# Side-chain replacements in an antibody Fv modelled against MoaD

The binder covered a largely polar surface of strands and loops on the molybdopterin synthase subunit MoaD from Rhodospirillales. An acidic patch faced the heavy chain of the antibody Fv, and a loop near the target's N terminus faced the light chain. Binding was never measured; all structures and outcomes described here were computed.

Target sequence: MARVSFTSHLRKVAPTEAVHIAAGNLGNALEPVFARYPKLRGYVVDEQNRLRKHVVIFLNGERLAAADWPSHLVDEDDEIHVLQALSGG

Starting Fv: VH: EVKLEESGGGLVQPGGSMKLSCATSGFKLKHYYMDWVRQSPEKGLEWVAEIQKKKHGGATYYAESVKGRFTISRDDSKRRVYLQMNTLRAEDTGIYYCTGKLPYFNPLQYWGQGTLVTVSA VL: DVVMTQTPLSLPVSLGNQASISCRSSQSLLDSDGNTYLHWYLQKPGQSPKLLIYKVSELYSGVPDRFSGSGSGTDFTLKISRVEAEDLGVYFCSQSLEHPLTFGSGTKLEIK

This is the structural model for those sequences.
Amino acid sequence: MARVSFTSHLRKVAPTEAVHIAAGNLGNALEPVFARYPKLRGYVVDEQNRLRKHVVIFLNGERLAAADWPSHLVDEDDEIHVLQALSGG
Amino acid sequence: EVKLEESGGGLVQPGGSMKLSCATSGFKLKHYYMDWVRQSPEKGLEWVAEIQKKKHGGATYYAESVKGRFTISRDDSKRRVYLQMNTLRAEDTGIYYCTGKLPYFNPLQYWGQGTLVTVSA
Amino acid sequence: DVVMTQTPLSLPVSLGNQASISCRSSQSLLDSDGNTYLHWYLQKPGQSPKLLIYKVSELYSGVPDRFSGSGSGTDFTLKISRVEAEDLGVYFCSQSLEHPLTFGSGTKLEIK
Repeated sequence: MARVSFTSHLRKVAPTEAVHIAAGNLGNALEPVFARYPKLRGYVVDEQNRLRKHVVIFLNGERLAAADWPSHLVDEDDEIHVLQALSGG
Repeated sequence: EVKLEESGGGLVQPGGSMKLSCATSGFKLKHYYMDWVRQSPEKGLEWVAEIQKKKHGGATYYAESVKGRFTISRDDSKRRVYLQMNTLRAEDTGIYYCTGKLPYFNPLQYWGQGTLVTVSA
Repeated sequence: DVVMTQTPLSLPVSLGNQASISCRSSQSLLDSDGNTYLHWYLQKPGQSPKLLIYKVSELYSGVPDRFSGSGSGTDFTLKISRVEAEDLGVYFCSQSLEHPLTFGSGTKLEIK
């Protein structure tokens, strides 16, 4: 299992702890999380399933390019952080 | 479950040597920068050394107080990190923590339980 | 080296009351990437330090919402809105913007 954490600024709609997700396609791996937290999806992606402008994903501490969402593969024990973009302050 | 377990601490005389080991599990060590941090009543928490992941060049950094005497190393295939400590001084006494962080300026996310190093005549 | 200064060094507080801890850095912790590399750790009695808050205001996994962090530049604050007995311990601020990584001297939270 991989682990995903969401920015604490979204705790009203997102898990407060890291949750386990299956290895594989990242978009597919997050679907059970979006099903469990039904308002979370709209804060992460738009209607075309593109990442919101202020959402960034880090995989093992490296920023994932927006073009790689949702198809990027995650492995066992990967660490994923869904954070807010760096707005410059 | 993430686990970092330090070993190799104990009593040593000034001028002596000691090698600390950190066994890691529950995360992919190869993605992490690994740091040693020590704690003493006199100095509180004090960063000692860092080794960056091999994919970023494996650079090492040392606190000025230990430079030239300590060597940090890693073996990702064995999931271990090491701190070789030479020419030990009384000021090196403290609890030594193995810590892990994701690259660059990220926080020290994972901490071991610590191993006590006592440098005393 | 970046010097981290915490106040107070000891903070007695009644259960259910708010606690507030200050941390100041000798230089700005804001990086050109827009992040501020100020973190908070809690060391409970008999335990190692554990990550509590990172990058000023991000609560680490499983940290209760009664904790919050704020600040910018060189001045930072950790708040506990309603102190509970499990919050007892020593709180440290730390910077990771540059080597050497540096820590504040700690604030001991004591329950009255």

Binder residues carry the prefix H: (heavy chain) or L: (light chain), and target residues carry none. Numbering is sequential along each chain and follows no antibody scheme.

In the starting model, CDR-H1 reached R3, N60 and the stretch from D75 to D78. CDR-H2 engaged E62, while CDR-H3 met N60, G61 and E79. CDR-L2 and the adjoining framework ran along T7, S8, H9, R11, T16 and A18, and CDR-L1 touched L86. Each variant was built on and compared with the incumbent, the best design up to that point.

## 1. L:Y37N + L:Y60D

The L:Y37N + L:Y60D variant was predicted to bind more avidly than the starting design and became the incumbent. Position L:37, in CDR-L1, had no persistent target contact as either residue. In CDR-L2, L:D60 kept the backbone hydrogen bond that the tyrosine had made to R11. Elsewhere, H:Y104 began to pack against and hydrogen-bond with E62. An added negative charge near R11 may have helped, but no new salt bridge appeared, and neither replacement was tested alone.

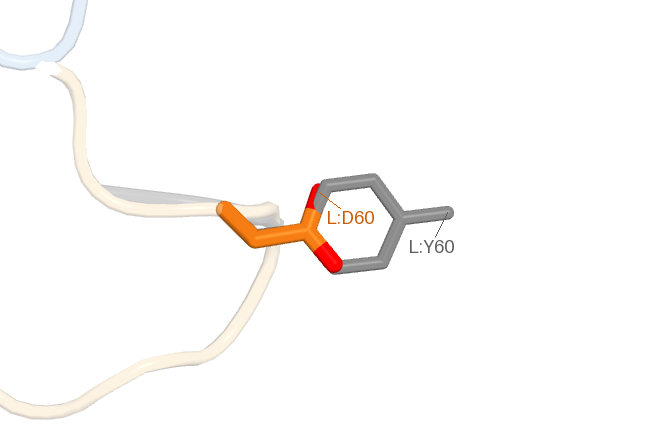
Close-up of L:Y60D, with the old side chain in gray and the new one in orange; target residues, blue in these views, were too distant to be drawn here. Only one of the repeated predictions is pictured each time, with dashes for its possible hydrogen bonds; the text follows the consensus of the predictions, so the two can differ.

## 2. H:Y104L + L:G34R

For H:Y104L + L:G34R, the computed call was weakened binding, and the incumbent was retained. H:Y104, in CDR-H3, had packed on E62 and hydrogen-bonded to it, whereas leucine, shorter and without a hydroxyl, held no lasting contact. In CDR-L1, L:G34 had only grazed L86, and arginine only grazed G88. Loss of the tyrosine's reach and aromatic surface was a plausible cause, although a cost from the bulky arginine could not be excluded.

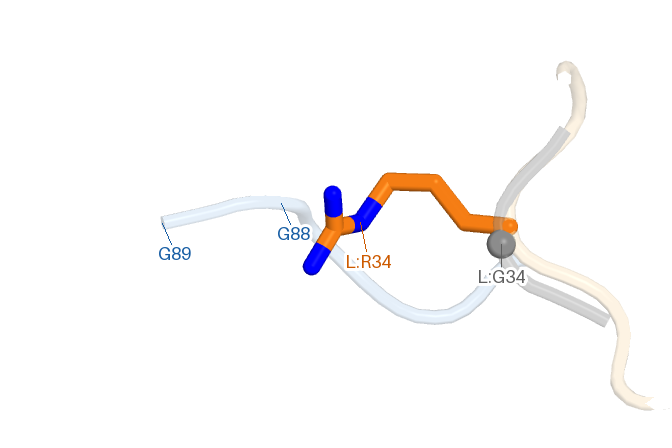
Close-up of L:G34R with target residues G88 and G89.

## 3. H:G26R + L:S57R

For the H:G26R + L:S57R variant, predicted affinity held roughly steady, and neither replacement was kept. In CDR-H1, H:R26 preserved the backbone hydrogen bond to R3 and added packing on D77. In CDR-L2, L:R57 gave up the serine's hydrogen bond to H9. Among other shifts, H:Y104 moved from E62 to F58, and H:K28 lost its bond to the E76 backbone. Gains and losses may have cancelled, or the bonds to H9 and from H:Y104 to E62 may have contributed little.

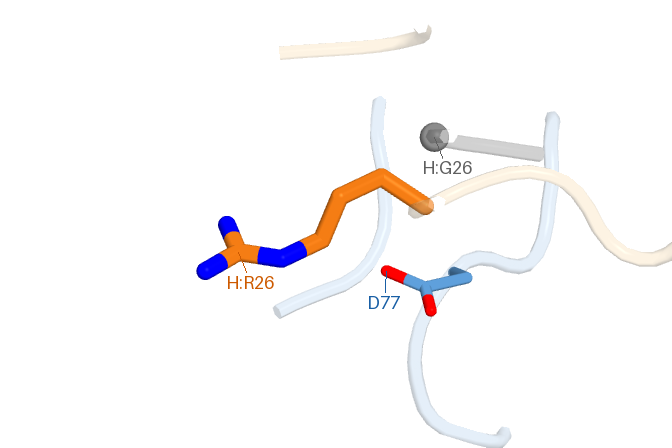
Close-up of H:G26R with target residue D77.

## 4. H:K28N + L:E98Q

The H:K28N + L:E98Q variant was expected to bind more tightly than the incumbent, and both replacements were carried forward. H:K28, in CDR-H1, had hydrogen-bonded to the E76 backbone, packed on D77 and formed a salt bridge with D78. Asparagine kept the contacts with E76 and D77 and met D78 through a neutral hydrogen bond. The acidic loop thus appeared not to require a positive partner, and a short amide may have been cheaper to immobilize than a flexible lysine. Position L:98, in CDR-L3, made no sustained contact in either form, but removing its charge could have shared in the gain.

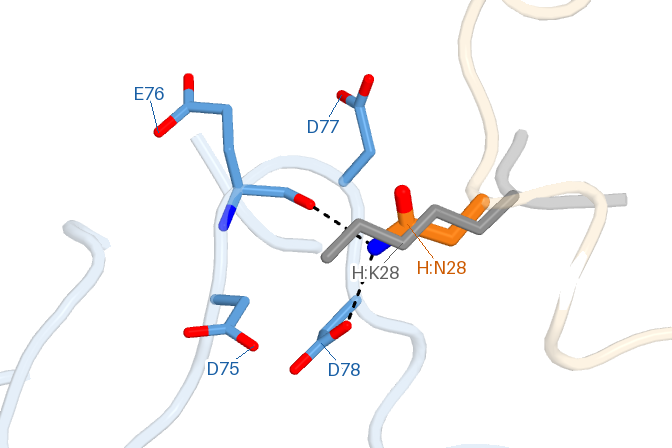
Close-up of H:K28N with target residues D75, E76, D77 and D78.

## 5. L:S32T

Binding of L:S32T was computed to be essentially unchanged, so the incumbent stood. Neither serine nor threonine at this CDR-L1 position held a contact with the target. The added methyl group apparently had nothing to pack against or obstruct.

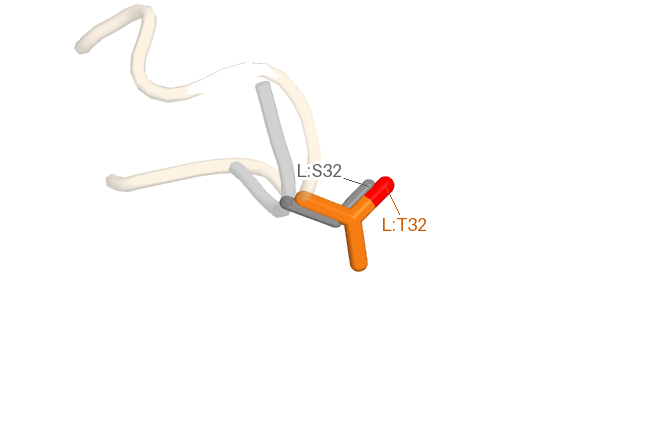
Close-up of L:S32T, with no target residue near enough to be drawn.

## 6. L:E58L

With L:E58L, modelled affinity declined, and the variant was set aside. L:E58, in CDR-L2, had packed on T7 and hydrogen-bonded to T7 and S8, including the S8 backbone. Leucine offered no side-chain acceptor and merely brushed S8 and H9. New packing of H:Y104 on F58 and of H:F105 on G61 and H81 did not make up the difference. Because this replacement was made alone, it suggested that the hydroxyl-rich T7–S8 segment needed a polar partner.

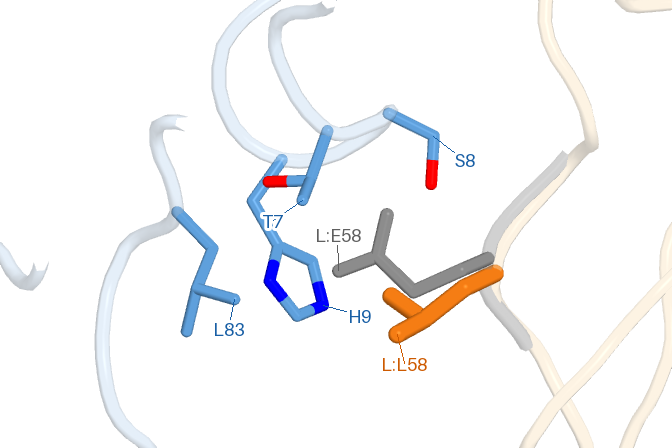
Close-up of L:E58L with target residues T7, S8, H9 and L83.

## 7. H:L102S + L:S61H

The H:L102S + L:S61H variant was predicted to bind far less avidly than the incumbent and was discarded. H:L102, in CDR-H3, had rested on N60 and G61, while L:S61, in CDR-L2, had packed on E17 and hydrogen-bonded to the A18 backbone. The variant could not be placed reliably on the target, so its contacts were unknown. Serine may have removed useful nonpolar surface, or histidine may have crowded a site suited to a smaller residue; the two effects were not separable.

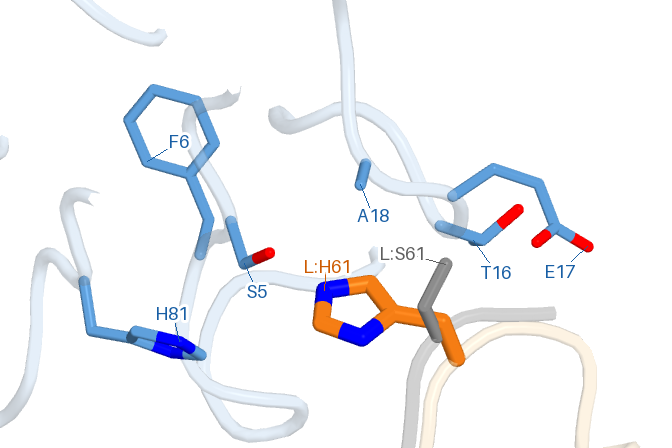
Close-up of L:S61H with target residues S5, F6, T16, E17, A18 and H81.

## 8. L:L59I

The prediction for L:L59I was of little change in binding, and leucine was retained. Like leucine, isoleucine at this CDR-L2 position packed on S8 and R11 and made a backbone hydrogen bond to S8. Nearby, L:S61 traded its bond to the A18 backbone for one to S5, while packing on A18. The site seemed to accept aliphatic bulk with either branching pattern.

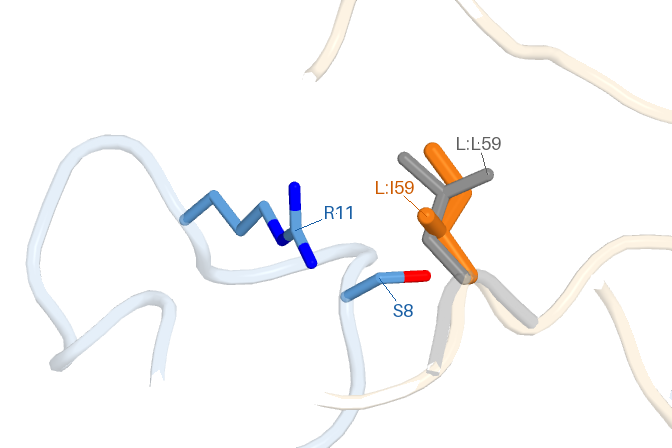
Close-up of L:L59I with target residues S8 and R11.

## 9. H:Y110S + L:L59G

For the H:Y110S + L:L59G variant, computed affinity fell, and the incumbent remained. In CDR-H3, serine did not reproduce the hydrogen bond from H:Y110 to E79, presumably because its hydroxyl could not reach. L:G59 lost the leucine's packing and backbone bond to S8, leaving only a faint touch on R11. Its neighbours also loosened: L:E58 stopped packing on T7, and L:D60 lost its backbone bond to R11. Glycine may have made CDR-L2 too flexible, but either truncation could have contributed, and some new CDR-H3 packing did not compensate.

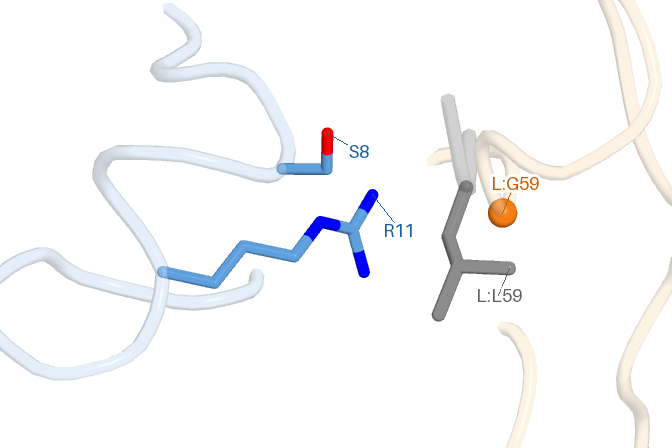
Close-up of L:L59G with target residues S8 and R11.

## 10. L:E58S

The L:E58S variant was expected to bind much more weakly than the incumbent and was not adopted. Serine made only marginal contact with S8, in place of the glutamate's hydrogen bonds to T7 and S8. The backbone bonds from L:L59 to S8 and from L:D60 to R11 disappeared as well. Polarity alone therefore seemed insufficient. Together with L:E58L, this suggested that glutamate supplied both the reach and the acceptor atoms to hold CDR-L2 against the target.

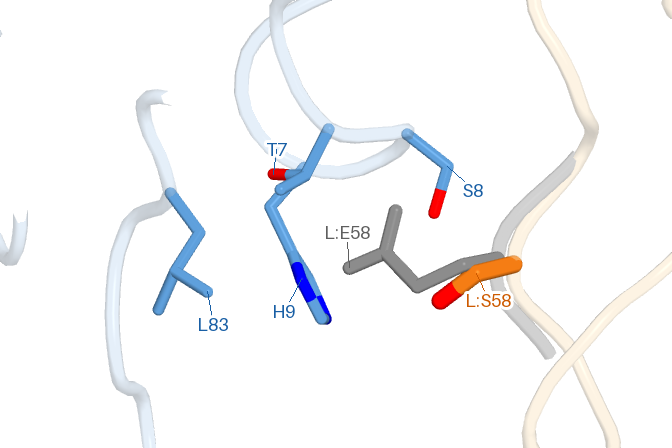
Close-up of L:E58S with target residues T7, S8, H9 and L83.

## 11. H:N28V + L:S61Y

For H:N28V + L:S61Y, the computed call was greatly weakened binding, leaving the incumbent in place. H:V28 still packed on D77 but lost the hydrogen bonds to E76 and D78. L:Y61 spread across S5, T16, E17 and A18 and bonded to the backbone of F6 instead of A18. New contacts arose, including a salt bridge from L:D33 to R63, but the hydrogen bonds from H:G26 to R3, H:H31 to N60 and H:Y110 to E79 were lost. A nonpolar residue against the acidic loop, a large ring wedged beside E17, or both may have shifted the Fv.

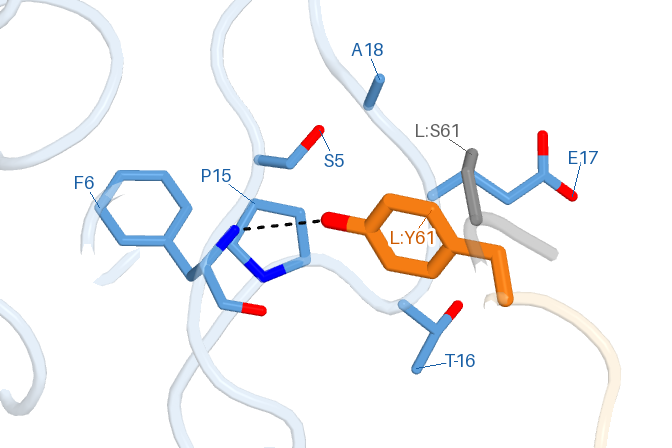
Close-up of L:S61Y with target residues S5, F6, P15, T16, E17 and A18.

## 12. H:G26Y + L:S61D

With H:G26Y + L:S61D, predicted affinity stayed about level, and the pair was not carried forward. H:Y26 kept the backbone bond to R3 and added nothing through its ring, consistent with a position that acted mainly through its main chain. L:D61 packed on E17 and A18 and hydrogen-bonded to S5 in place of the A18 backbone. H:Q109 also formed a bond to E79. The apparent tolerance of aspartate, even beside E17, hinted that size mattered more than charge at L:61.

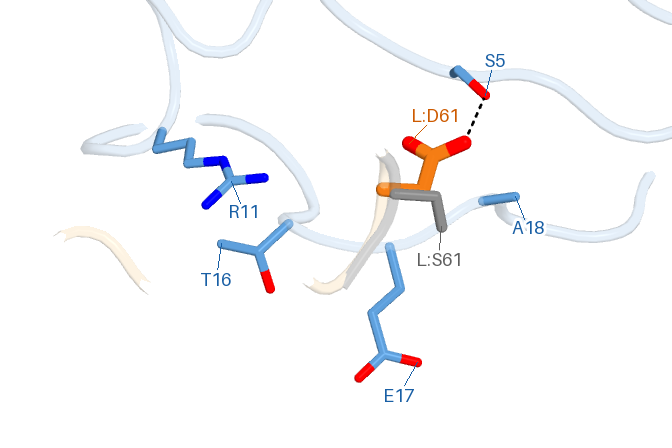
Close-up of L:S61D with target residues S5, R11, T16, E17 and A18.

## 13. H:P103S + L:G34T

The H:P103S + L:G34T variant was modelled as binding far less avidly than the incumbent and was dropped. H:P103, in CDR-H3, had lain only lightly against N60, G61 and E62, and L:G34 had just reached L86. No dependable binding arrangement emerged for the variant, and such slight contacts did not explain so large a loss. Proline may have fixed the shape of CDR-H3, or β-branched threonine may have strained CDR-L1.

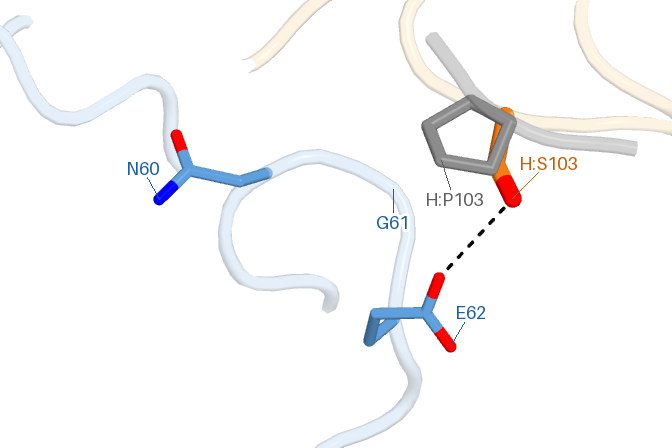
Close-up of H:P103S with target residues N60, G61 and E62.

## 14. L:G34A

Binding of L:G34A was predicted to be much the same as that of the incumbent, which was kept. Alanine lost the glancing contact with L86 and formed no stable new one. Glycine was thus apparently not essential here, although this did not clear the larger arginine and threonine, each tested only in a pair.

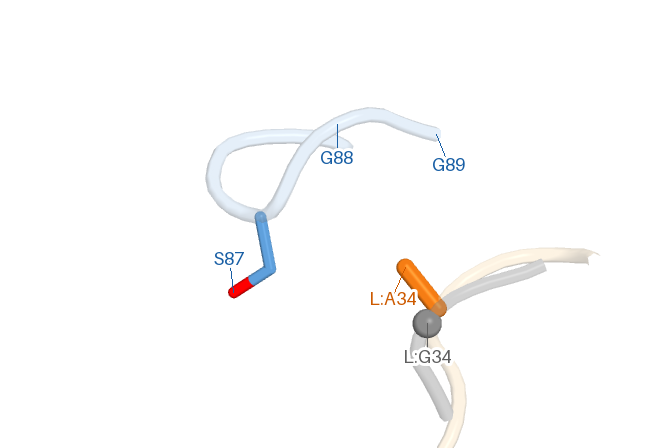
Close-up of L:G34A with target residues S87, G88 and G89.

## 15. H:P107D

For the H:P107D variant, computed affinity improved, and it became the incumbent. Neither proline nor aspartate at this CDR-H3 position held a contact with the target. However, H:Y104 gained packing on F58, and H:F105 on G61 and H81. Replacing the proline may have let the loop settle its aromatic rings onto the target's strands. The same packing had accompanied a predicted loss with L:E58L, so it apparently could not substitute for the CDR-L2 hydrogen bonds.

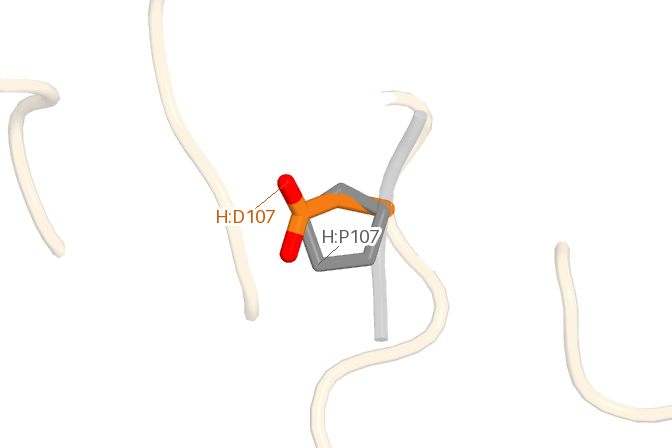
Close-up of H:P107D, with no target residue near enough to be drawn.

## Final design

The best design overall carried H:K28N + H:P107D + L:Y37N + L:Y60D + L:E98Q. It was predicted to bind far more strongly than the starting Fv, and its interface was modelled with confidence.

Final Fv: VH: EVKLEESGGGLVQPGGSMKLSCATSGFNLKHYYMDWVRQSPEKGLEWVAEIQKKKHGGATYYAESVKGRFTISRDDSKRRVYLQMNTLRAEDTGIYYCTGKLPYFNDLQYWGQGTLVTVSA VL: DVVMTQTPLSLPVSLGNQASISCRSSQSLLDSDGNTNLHWYLQKPGQSPKLLIYKVSELDSGVPDRFSGSGSGTDFTLKISRVEAEDLGVYFCSQSLQHPLTFGSGTKLEIK

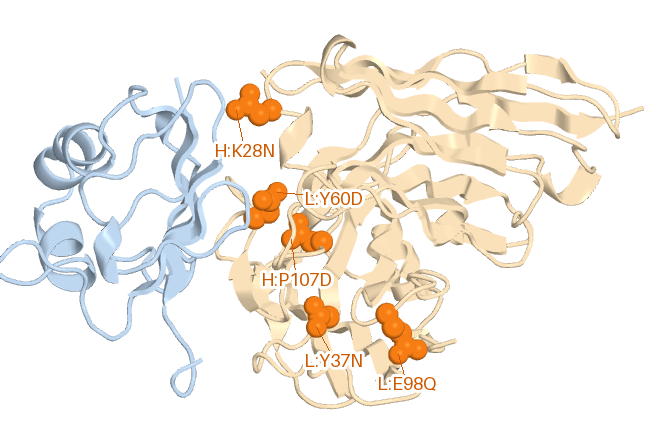
The whole final complex, with the target in pale blue, the binder in pale orange and the side chains that differ from the start as orange spheres.

## What the target asked of a binder

Along the N-terminal loop, the predictions favored glutamate at L:58 to engage T7 and S8, the clearest requirement because it was tested in isolation. They also favored leucine or isoleucine at L:59 against S8 and R11, and a small polar residue at L:61 beside E17 and A18. Backbone bonds from L:59, L:60, L:62 and L:63, and a salt bridge from L:D65 to R11, completed this side.

On the heavy chain, the predictions favored a hydrogen-bonding side chain at H:28 for the E76–D78 loop, with neutral asparagine sufficient. The final model placed H:H31 on N60, H:K53 and H:H56 on E62, and H:Q109 and H:Y110 on E79, although of these only H:Y110 was varied. Nonpolar contact came from H:L102 on N60 and G61, H:Y104 on F58, and H:F105 across F58, G61, H81 and L83. Aspartate was preferred to proline at H:107, probably for loop shape.

The predictions disfavored leucine or serine at L:58. On the less certain evidence of paired replacements, they also argued against rings at L:61, glycine at L:59, valine at H:28, residues larger than alanine at L:34, and replacing H:L102, H:P103, H:Y104 or H:Y110 with smaller or more flexible residues.